The target is a peptidylprolyl isomerase from Heterostelium pallidum.

Target sequence: MGVDKVVIKAGNGIKPPKGVTVTVHYIGKLKDGTIFDNSIKKGVPYTFKLGFGKVIKGWDQGVAEMSVGEKAELTITPDLGYGARGIPGVIPGNSVLIFEVELITFK

Starting nanobody, numbered sequentially along the chain: QVQLQESGGGLVQAGGSLRLSCATSTHLSSFFGVAWFRQAPGKEREFVAVLYVFVNNTDYANSVKNRFTISRDNAKNTVYLQMNSLKPEDTAVYYCAATRGVLYLTSERAYDNWGQGTQVTVSS

In silico complex, binder last:
């Protein structure tokens, strides 16, 4: 499986169905600990339509398994992240991505 | 909702320079990336340049490397595109776009917030 999830804080058991709008906070880092994004430092939570490719595949798969209030660590293989290309100057090619994600709500 | 407003377009002779501005309605620090795209008549919109705001890094389309520079002024919540050594093929409507999300930032699909565009015309 290309996404490994480790629960940090349990949620309420209510998982978002495909197509709902989810709201999360997250911190994204490389295996070496380099932080490349942090929604808390940016001051706004991130909102996206789940399961429709609005985010990397690892997020669509991993967040779908979270419940409201859950905080989890998602470890995402490159094929479900940014692949061999990466994001030049930000995320090297073939990077494993580590996200701490908190599912705040969905609607 | 984020609002984006481009300005600075116009008519310029080949070899000339122009600076585009993109004013945002929120602090730039709230974005992951702010980018410029352009669309010439009858062509698809294409990537020009991106500022990865959080990591403070930039990337450019090969056709504009070493001629265009993307920059920012945090106090004015504004991103700039300095366009030097302009060519007739740079003629297009230039769009500013912004995202808070983690997705492929050279793809227009990554951006939910777009300006209305500003026309740049480069005459020979």
């Amino acid at each position: 499986m290309g996404v490994d999830k480790v629960v940090i804080k349990a949620g309420n058991g209510i998982k978002p169905p495909k197509g709902v709008t989810v709201t999360v906070h997250y911190i994204g880092k490389l295996k070496d600990g380099t932080i490349f994004d942090n929604s808390i430092k940016k001051g706004v939570p991130y909102t996206f339509k789940l399961g429709f490719g609005k985010v990397i595949k690892g997020w669509d798969q991993g967040v779908a398994e979270m419940s409201v209030g859950e905080k989890a660590e998602l470890t995402i293989t490159p094929d479900l992240g940014y692949g061999a290309r990466g994001i030049p100057g930000v995320i090297p090619g073939n990077s494993v991505l580590i996200f701490e994600v908190e599912l705040i709500t969905f609607k | 909702q984020v609002q984006l407003q481009e300005s600075g377009g116009g008519l310029v002779q080949a070899g000339g320079s122009l600076r585009l501005s993109c004013a945002t309605s929120t602090h730039l620090s709230s974005f992951f990336g702010v980018a410029w795209f352009r669309q010439a008549p009858g062509k698809e919109r294409e990537f020009v340049a991106v500022l990865y705001v959080f990591v403070n890094n930039t990337d450019y389309a090969n056709s504009v490397k070493n001629r265009f520079t993307i920059s920012r002024d945090n106090a004015k919540n504004t991103v700039y595109l300095q366009m030097n050594s302009l060519k007739p093929e740079d003629t297009a409507v230039y769009y500013c776009a912004a995202t808070r999300g983690v997705l492929y930032l050279t793809s227009e699909r990554a951006y939910d917030n777009w300006g209305q565009g500003t026309q740049v015309t480069v005459s020979s």

All the structures and binding effects described here come from computation, and none has been measured.

What happens when the binder loses an aromatic ring in CDR3 through Y104A? The tyrosine only grazes the target's Y82. The replacement is predicted to strengthen binding, and this candidate becomes the incumbent. Alanine makes only faint contact with the target's K54 and Y82, so direct contacts do not explain the gain. Shedding a bulky, little-used ring may let the loop settle more comfortably.

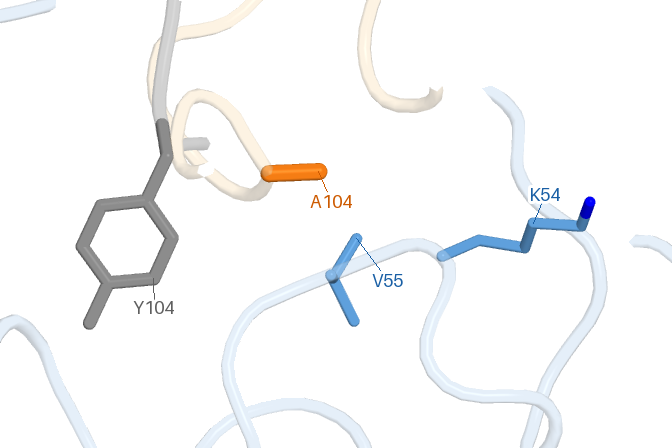
Y104A near the target's K54 and V55, with the old side chain in gray, the new one in orange and target residues in blue. Each close-up shows one of several predicted models, with close polar atoms joined by dashes; some don't hold up in repeat predictions, and the text doesn't count them.

Does the binder's CDR2 take the longer side chain of V55M? The valine rests against the target's F36 and V90. Methionine is predicted to weaken binding sharply, so valine stays. The candidate has no reliable modelled pose, but one possibility is that this hydrophobic spot suits a compact, branched side chain better than a long, flexible one.

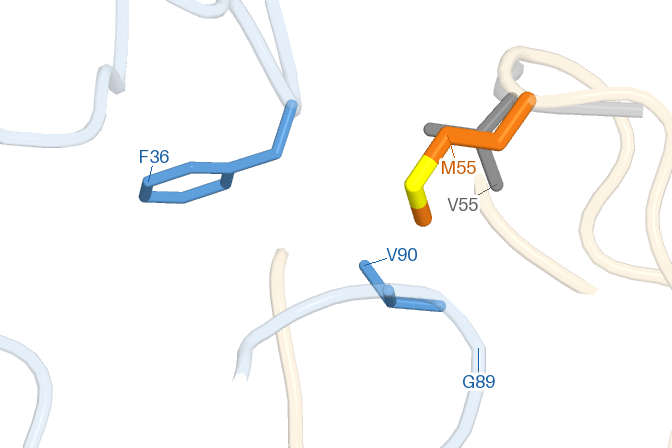
V55M with the target's F36, G89 and V90.

What about two CDR3 replacements together, G101S and T106A? The glycine lies loosely near the target's Y26, D37, K42 and Y46, while the threonine has no consistent partner. The pair is predicted to strengthen binding, and both are carried forward. S101 hydrogen-bonds to the target's Y26 and sits against Y46, and A106 meets the target's I56. Either could help, and since they arrive together neither can claim the credit.

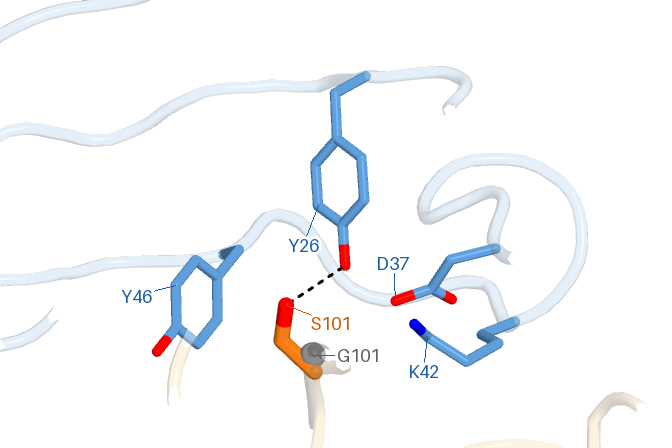
G101S among the target's Y26, D37, K42 and Y46.

How does S107H fare, further along the same loop? The serine just brushes the target's G53 and K54. Predicted binding is essentially unchanged, and the incumbent stands. Histidine only skims G53, suggesting that this position lies too far toward the rim for a larger side chain to add much.

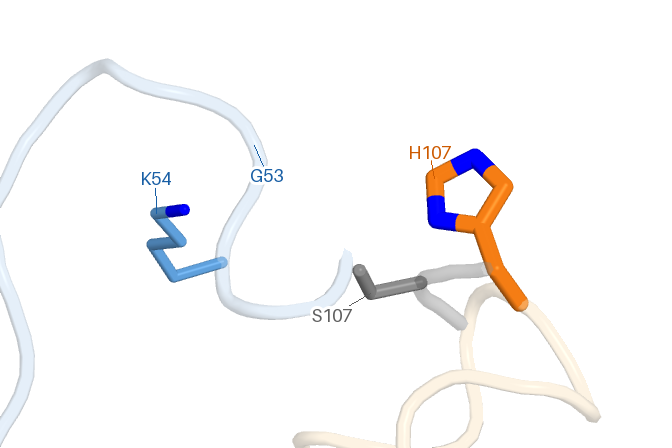
S107H beside the target's G53 and K54.

What does an aromatic side chain do in S101Y? The binder's serine hydrogen-bonds to the target's Y26 and lies against Y46. A large weakening of binding is predicted, and the candidate is dropped. No dependable pose emerges. Tyrosine still offers a hydroxyl, but carries it on a long, rigid ring that probably cannot fit where serine does.

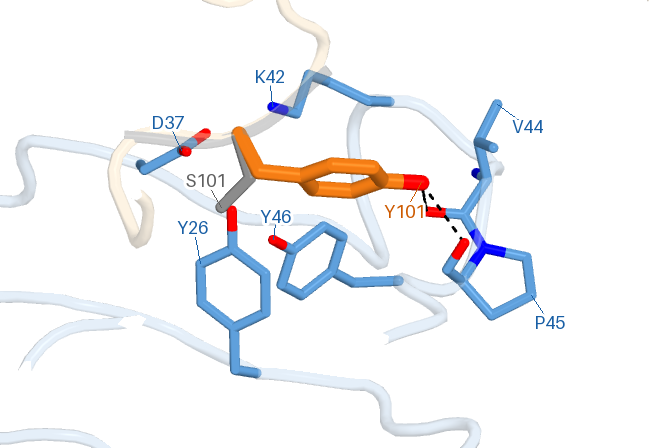
S101Y with nearby target residues, including Y26, D37, K42 and Y46.

Does removing a side chain in CDR1 matter, as in S30G? The serine has only glancing contact with the target's K42 and V44. Binding is predicted to stay about level, so the incumbent remains. Glycine stays loosely near K42, and the binder's V55 loses its contact with the target's V90. The serine appears to contribute little.

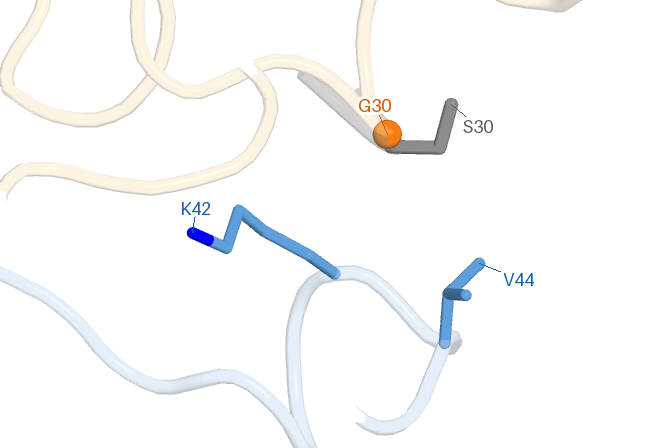
S30G near the target's K42 and V44.

How does valine compare with serine in S101V? Again the starting point is a hydrogen bond to the target's Y26 and contact with Y46. This replacement is predicted to weaken binding greatly, and serine is retained.

Valine touches both tyrosines but has no hydroxyl to bond with. Elsewhere, the binder's L103 gains a backbone hydrogen bond to the target's Y82, while A106 loses contact with the target's I56. Taken with the tyrosine result, this suggests a tight site that prefers a small side chain with a well-placed hydroxyl.

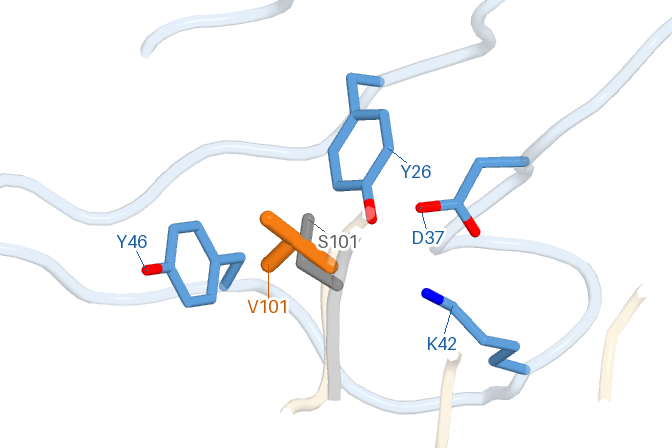
S101V among the target's Y26, D37, K42 and Y46.

What follows from N57Y in CDR2? The asparagine hydrogen-bonds to the backbone of the target's G89. The prediction shows little difference in binding, and the incumbent holds. Tyrosine gives up that bond and lies against the target's P88 and G89. In CDR3, the binder's R100 and A106 pick up contacts with the target's Y46 and Y82 respectively, and L103 forms a backbone hydrogen bond with the target's I56. The gains and the loss may roughly cancel.

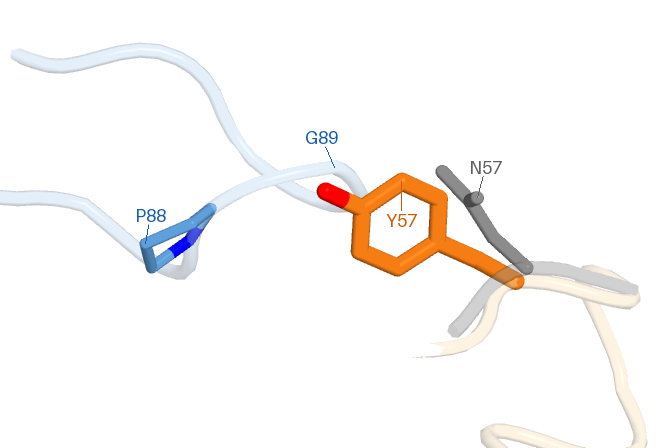
N57Y beside the target's P88 and G89.

Is leucine interchangeable with tyrosine in Y52L? The binder's ring leans on the target's I87 and V90. Leucine is predicted to weaken binding substantially and is not kept. It still reaches V90 but no longer I87. Hydrophobicity alone seems insufficient, and a broad, flat ring may be needed to support this target loop.

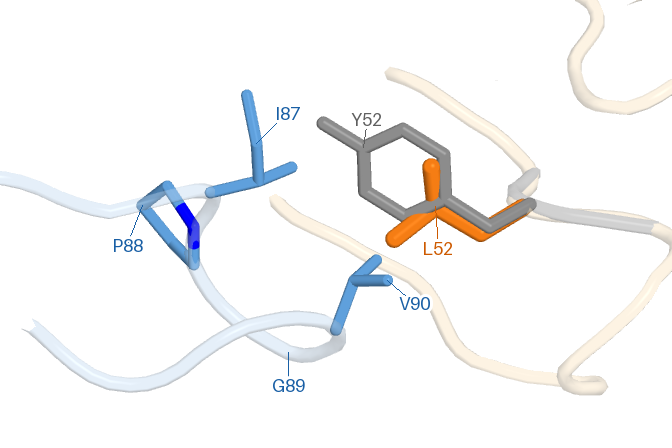
Y52L with the target's I87, P88, G89 and V90.

What does a long, charged side chain bring in S30R? The binder's serine sits at the fringe of the target's K42 and V44. Predicted binding hardly moves, and the incumbent is unchanged. Arginine does settle against V44, but an extra contact at the edge is apparently worth little. With glycine also tolerated, this position looks permissive.

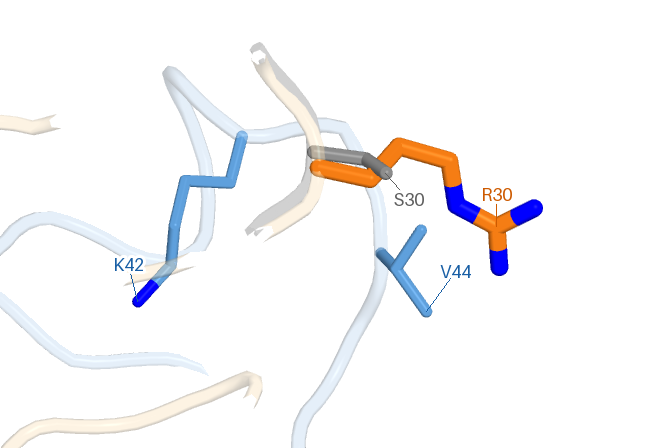
S30R near the target's K42 and V44.

And what does arginine do in CDR3, with L103R? In the incumbent, the leucine nestles among the target's Y26, Y46, V55, I56, W59 and F99. The replacement is predicted to weaken binding severely, so leucine stays.

Arginine touches and hydrogen-bonds to Y46 but loses the rest of that pocket, and the binder's A106 comes away from the target's I56. Burying a charge among aromatic and aliphatic side chains is costly, and one hydrogen bond is unlikely to repay the lost packing.

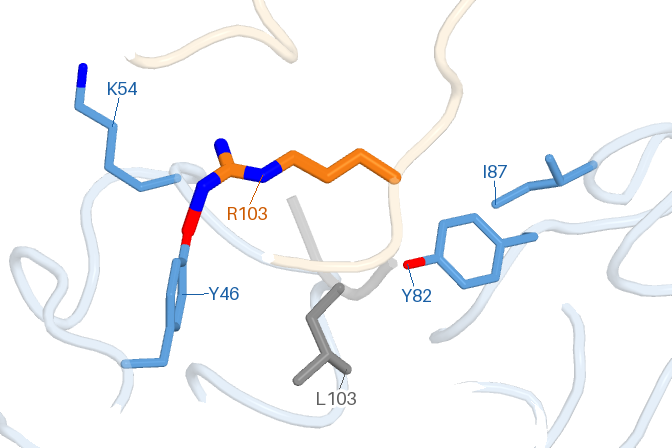
L103R with the target's Y46, K54, Y82 and I87.

Does ring size matter in CDR1, where F31W enlarges it? The phenylalanine makes only passing contact with the target's K42. No real change in binding is predicted, and the candidate is set aside. Tryptophan is just as loosely engaged, so its extra surface probably goes unused. Elsewhere, the binder's R100 gains contact with the target's Y46, and V55 loses the target's V90.

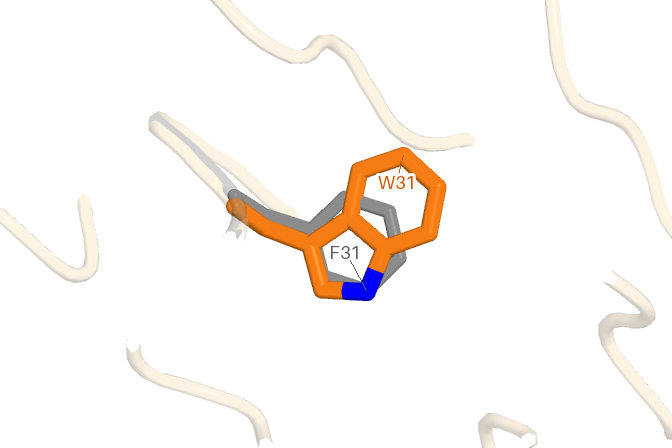
F31W, with no target residue close enough to be drawn.

What comes of combining F31E with Y52P? The binder's F31 grazes the target's K42, and its Y52 rests on the target's I87 and V90. Together the replacements are predicted to weaken binding drastically, and neither is adopted. There is no trustworthy pose to inspect. Losing the ring at 52 is a plausible cause, given the leucine result, and proline could also distort the backbone, but the glutamate's share cannot be separated out.

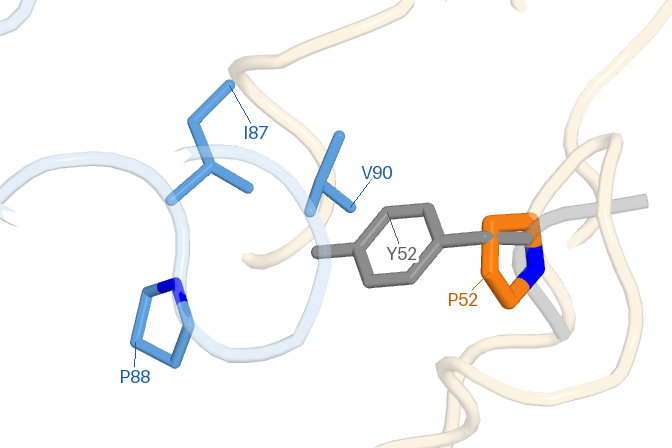
Y52P with the target's I87, P88 and V90.

How does proline behave in CDR3, through A106P? The alanine is in contact with the target's I56. Proline is predicted to strengthen binding, making this candidate the new incumbent.

P106 lies against the target's I87, while the binder's L105 gives up its contact with that residue. The binder's L103 also gains a backbone-to-backbone hydrogen bond with the target's I56. That bond appeared with N57Y too, without a net benefit, so it may not be the whole explanation. Proline restricts the backbone and may hold the loop in a shape that suits the pocket.

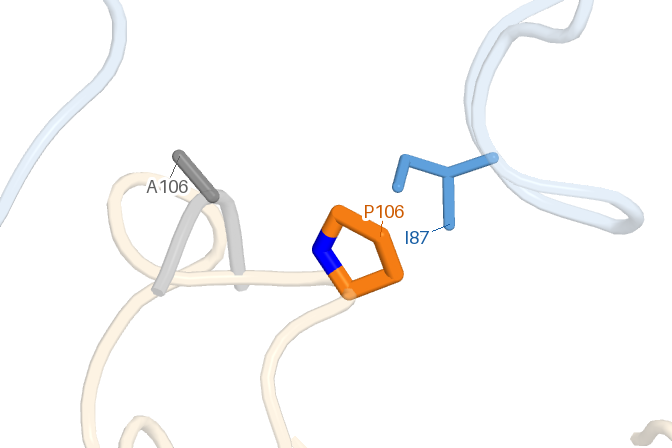
A106P beside the target's I87.

What is the tyrosine hydroxyl worth in Y52F? In the current incumbent, the binder's Y52 touches the target's V90. Binding is predicted to be much the same, so tyrosine remains. Phenylalanine contacts both I87 and V90. Set beside the leucine result, this implies that the aromatic ring matters and the hydroxyl is dispensable.

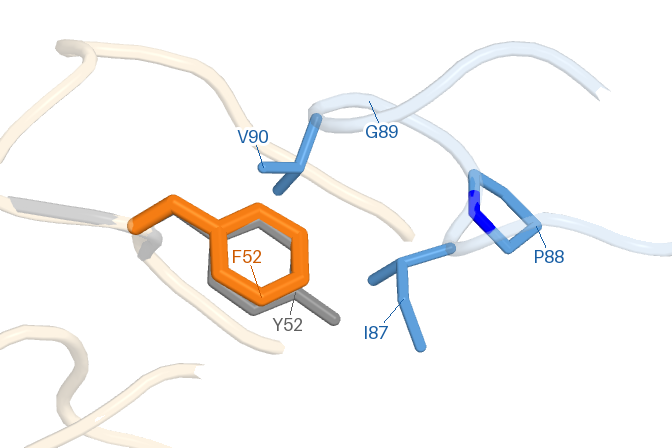
Y52F with the target's I87, P88, G89 and V90.

Does one extra methylene make a difference in D59E? The binder's aspartate, in CDR2, scarcely reaches the target's P88. The replacement leaves predicted binding about where it was and is not taken up. Glutamate rests more fully against P88, but a charged side chain probably gains little from this small nonpolar contact.

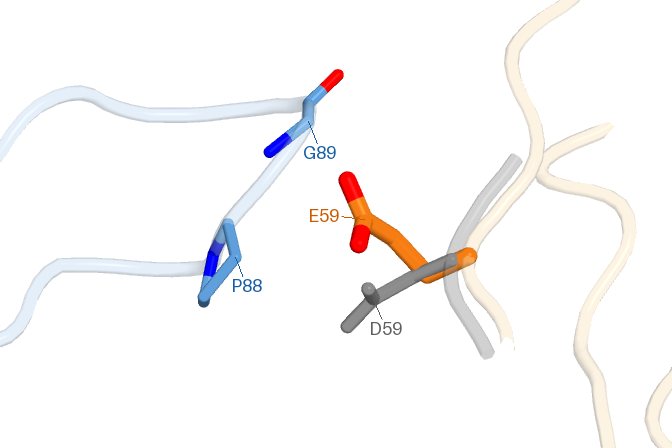
D59E near the target's P88 and G89.

The best design overall carries Y104A, G101S, T106A and then A106P, leaving three changed positions, all in CDR3. It is predicted to bind far more strongly than the starting nanobody, with a confidently modelled interface.

Final sequence: QVQLQESGGGLVQAGGSLRLSCATSTHLSSFFGVAWFRQAPGKEREFVAVLYVFVNNTDYANSVKNRFTISRDNAKNTVYLQMNSLKPEDTAVYYCAATRSVLALPSERAYDNWGQGTQVTVSS

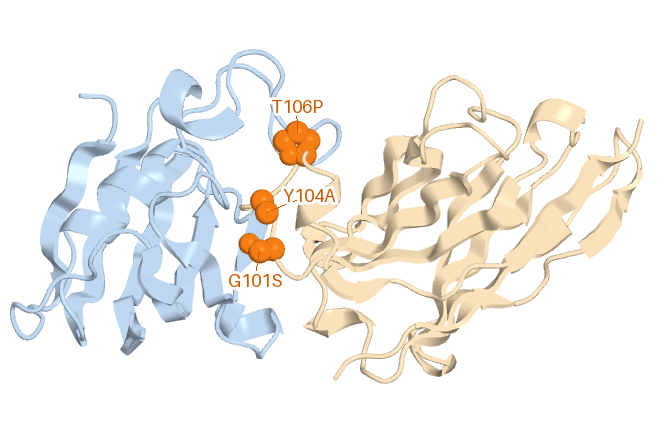
The final complex, with the target in pale blue, the binder in pale orange and side chains that differ from the start as orange spheres.

The predictions favor a binder whose CDR3 fills the target's hydrophobic pocket. Leucine at 103 contacts the target's Y26, Y46, V55, I56, W59 and F99, and its backbone bonds to I56. Nearby, the binder's small, polar S101 bonds to the target's Y26, while the backbone of its V102 bonds to the target's D37 and Y82. Alanine is preferred over tyrosine at binder position 104, and proline over alanine at 106, where it meets the target's I87.

In CDR2, the predictions favor an aromatic ring at 52, against the target's V90, and a compact valine at 55, against its F36 and V90. The binder's F54 covers the target's I35 through N38, along with K41 and K42, though no candidate tests its importance.

The changes to avoid are a charge like arginine's at 103, a bulky or nonpolar side chain at 101, loss of the ring at 52 and a long side chain like methionine at 55. Binder positions 30, 31, 57, 59 and 107 tolerate the single replacements tried, but offer no clear predicted gain in binding.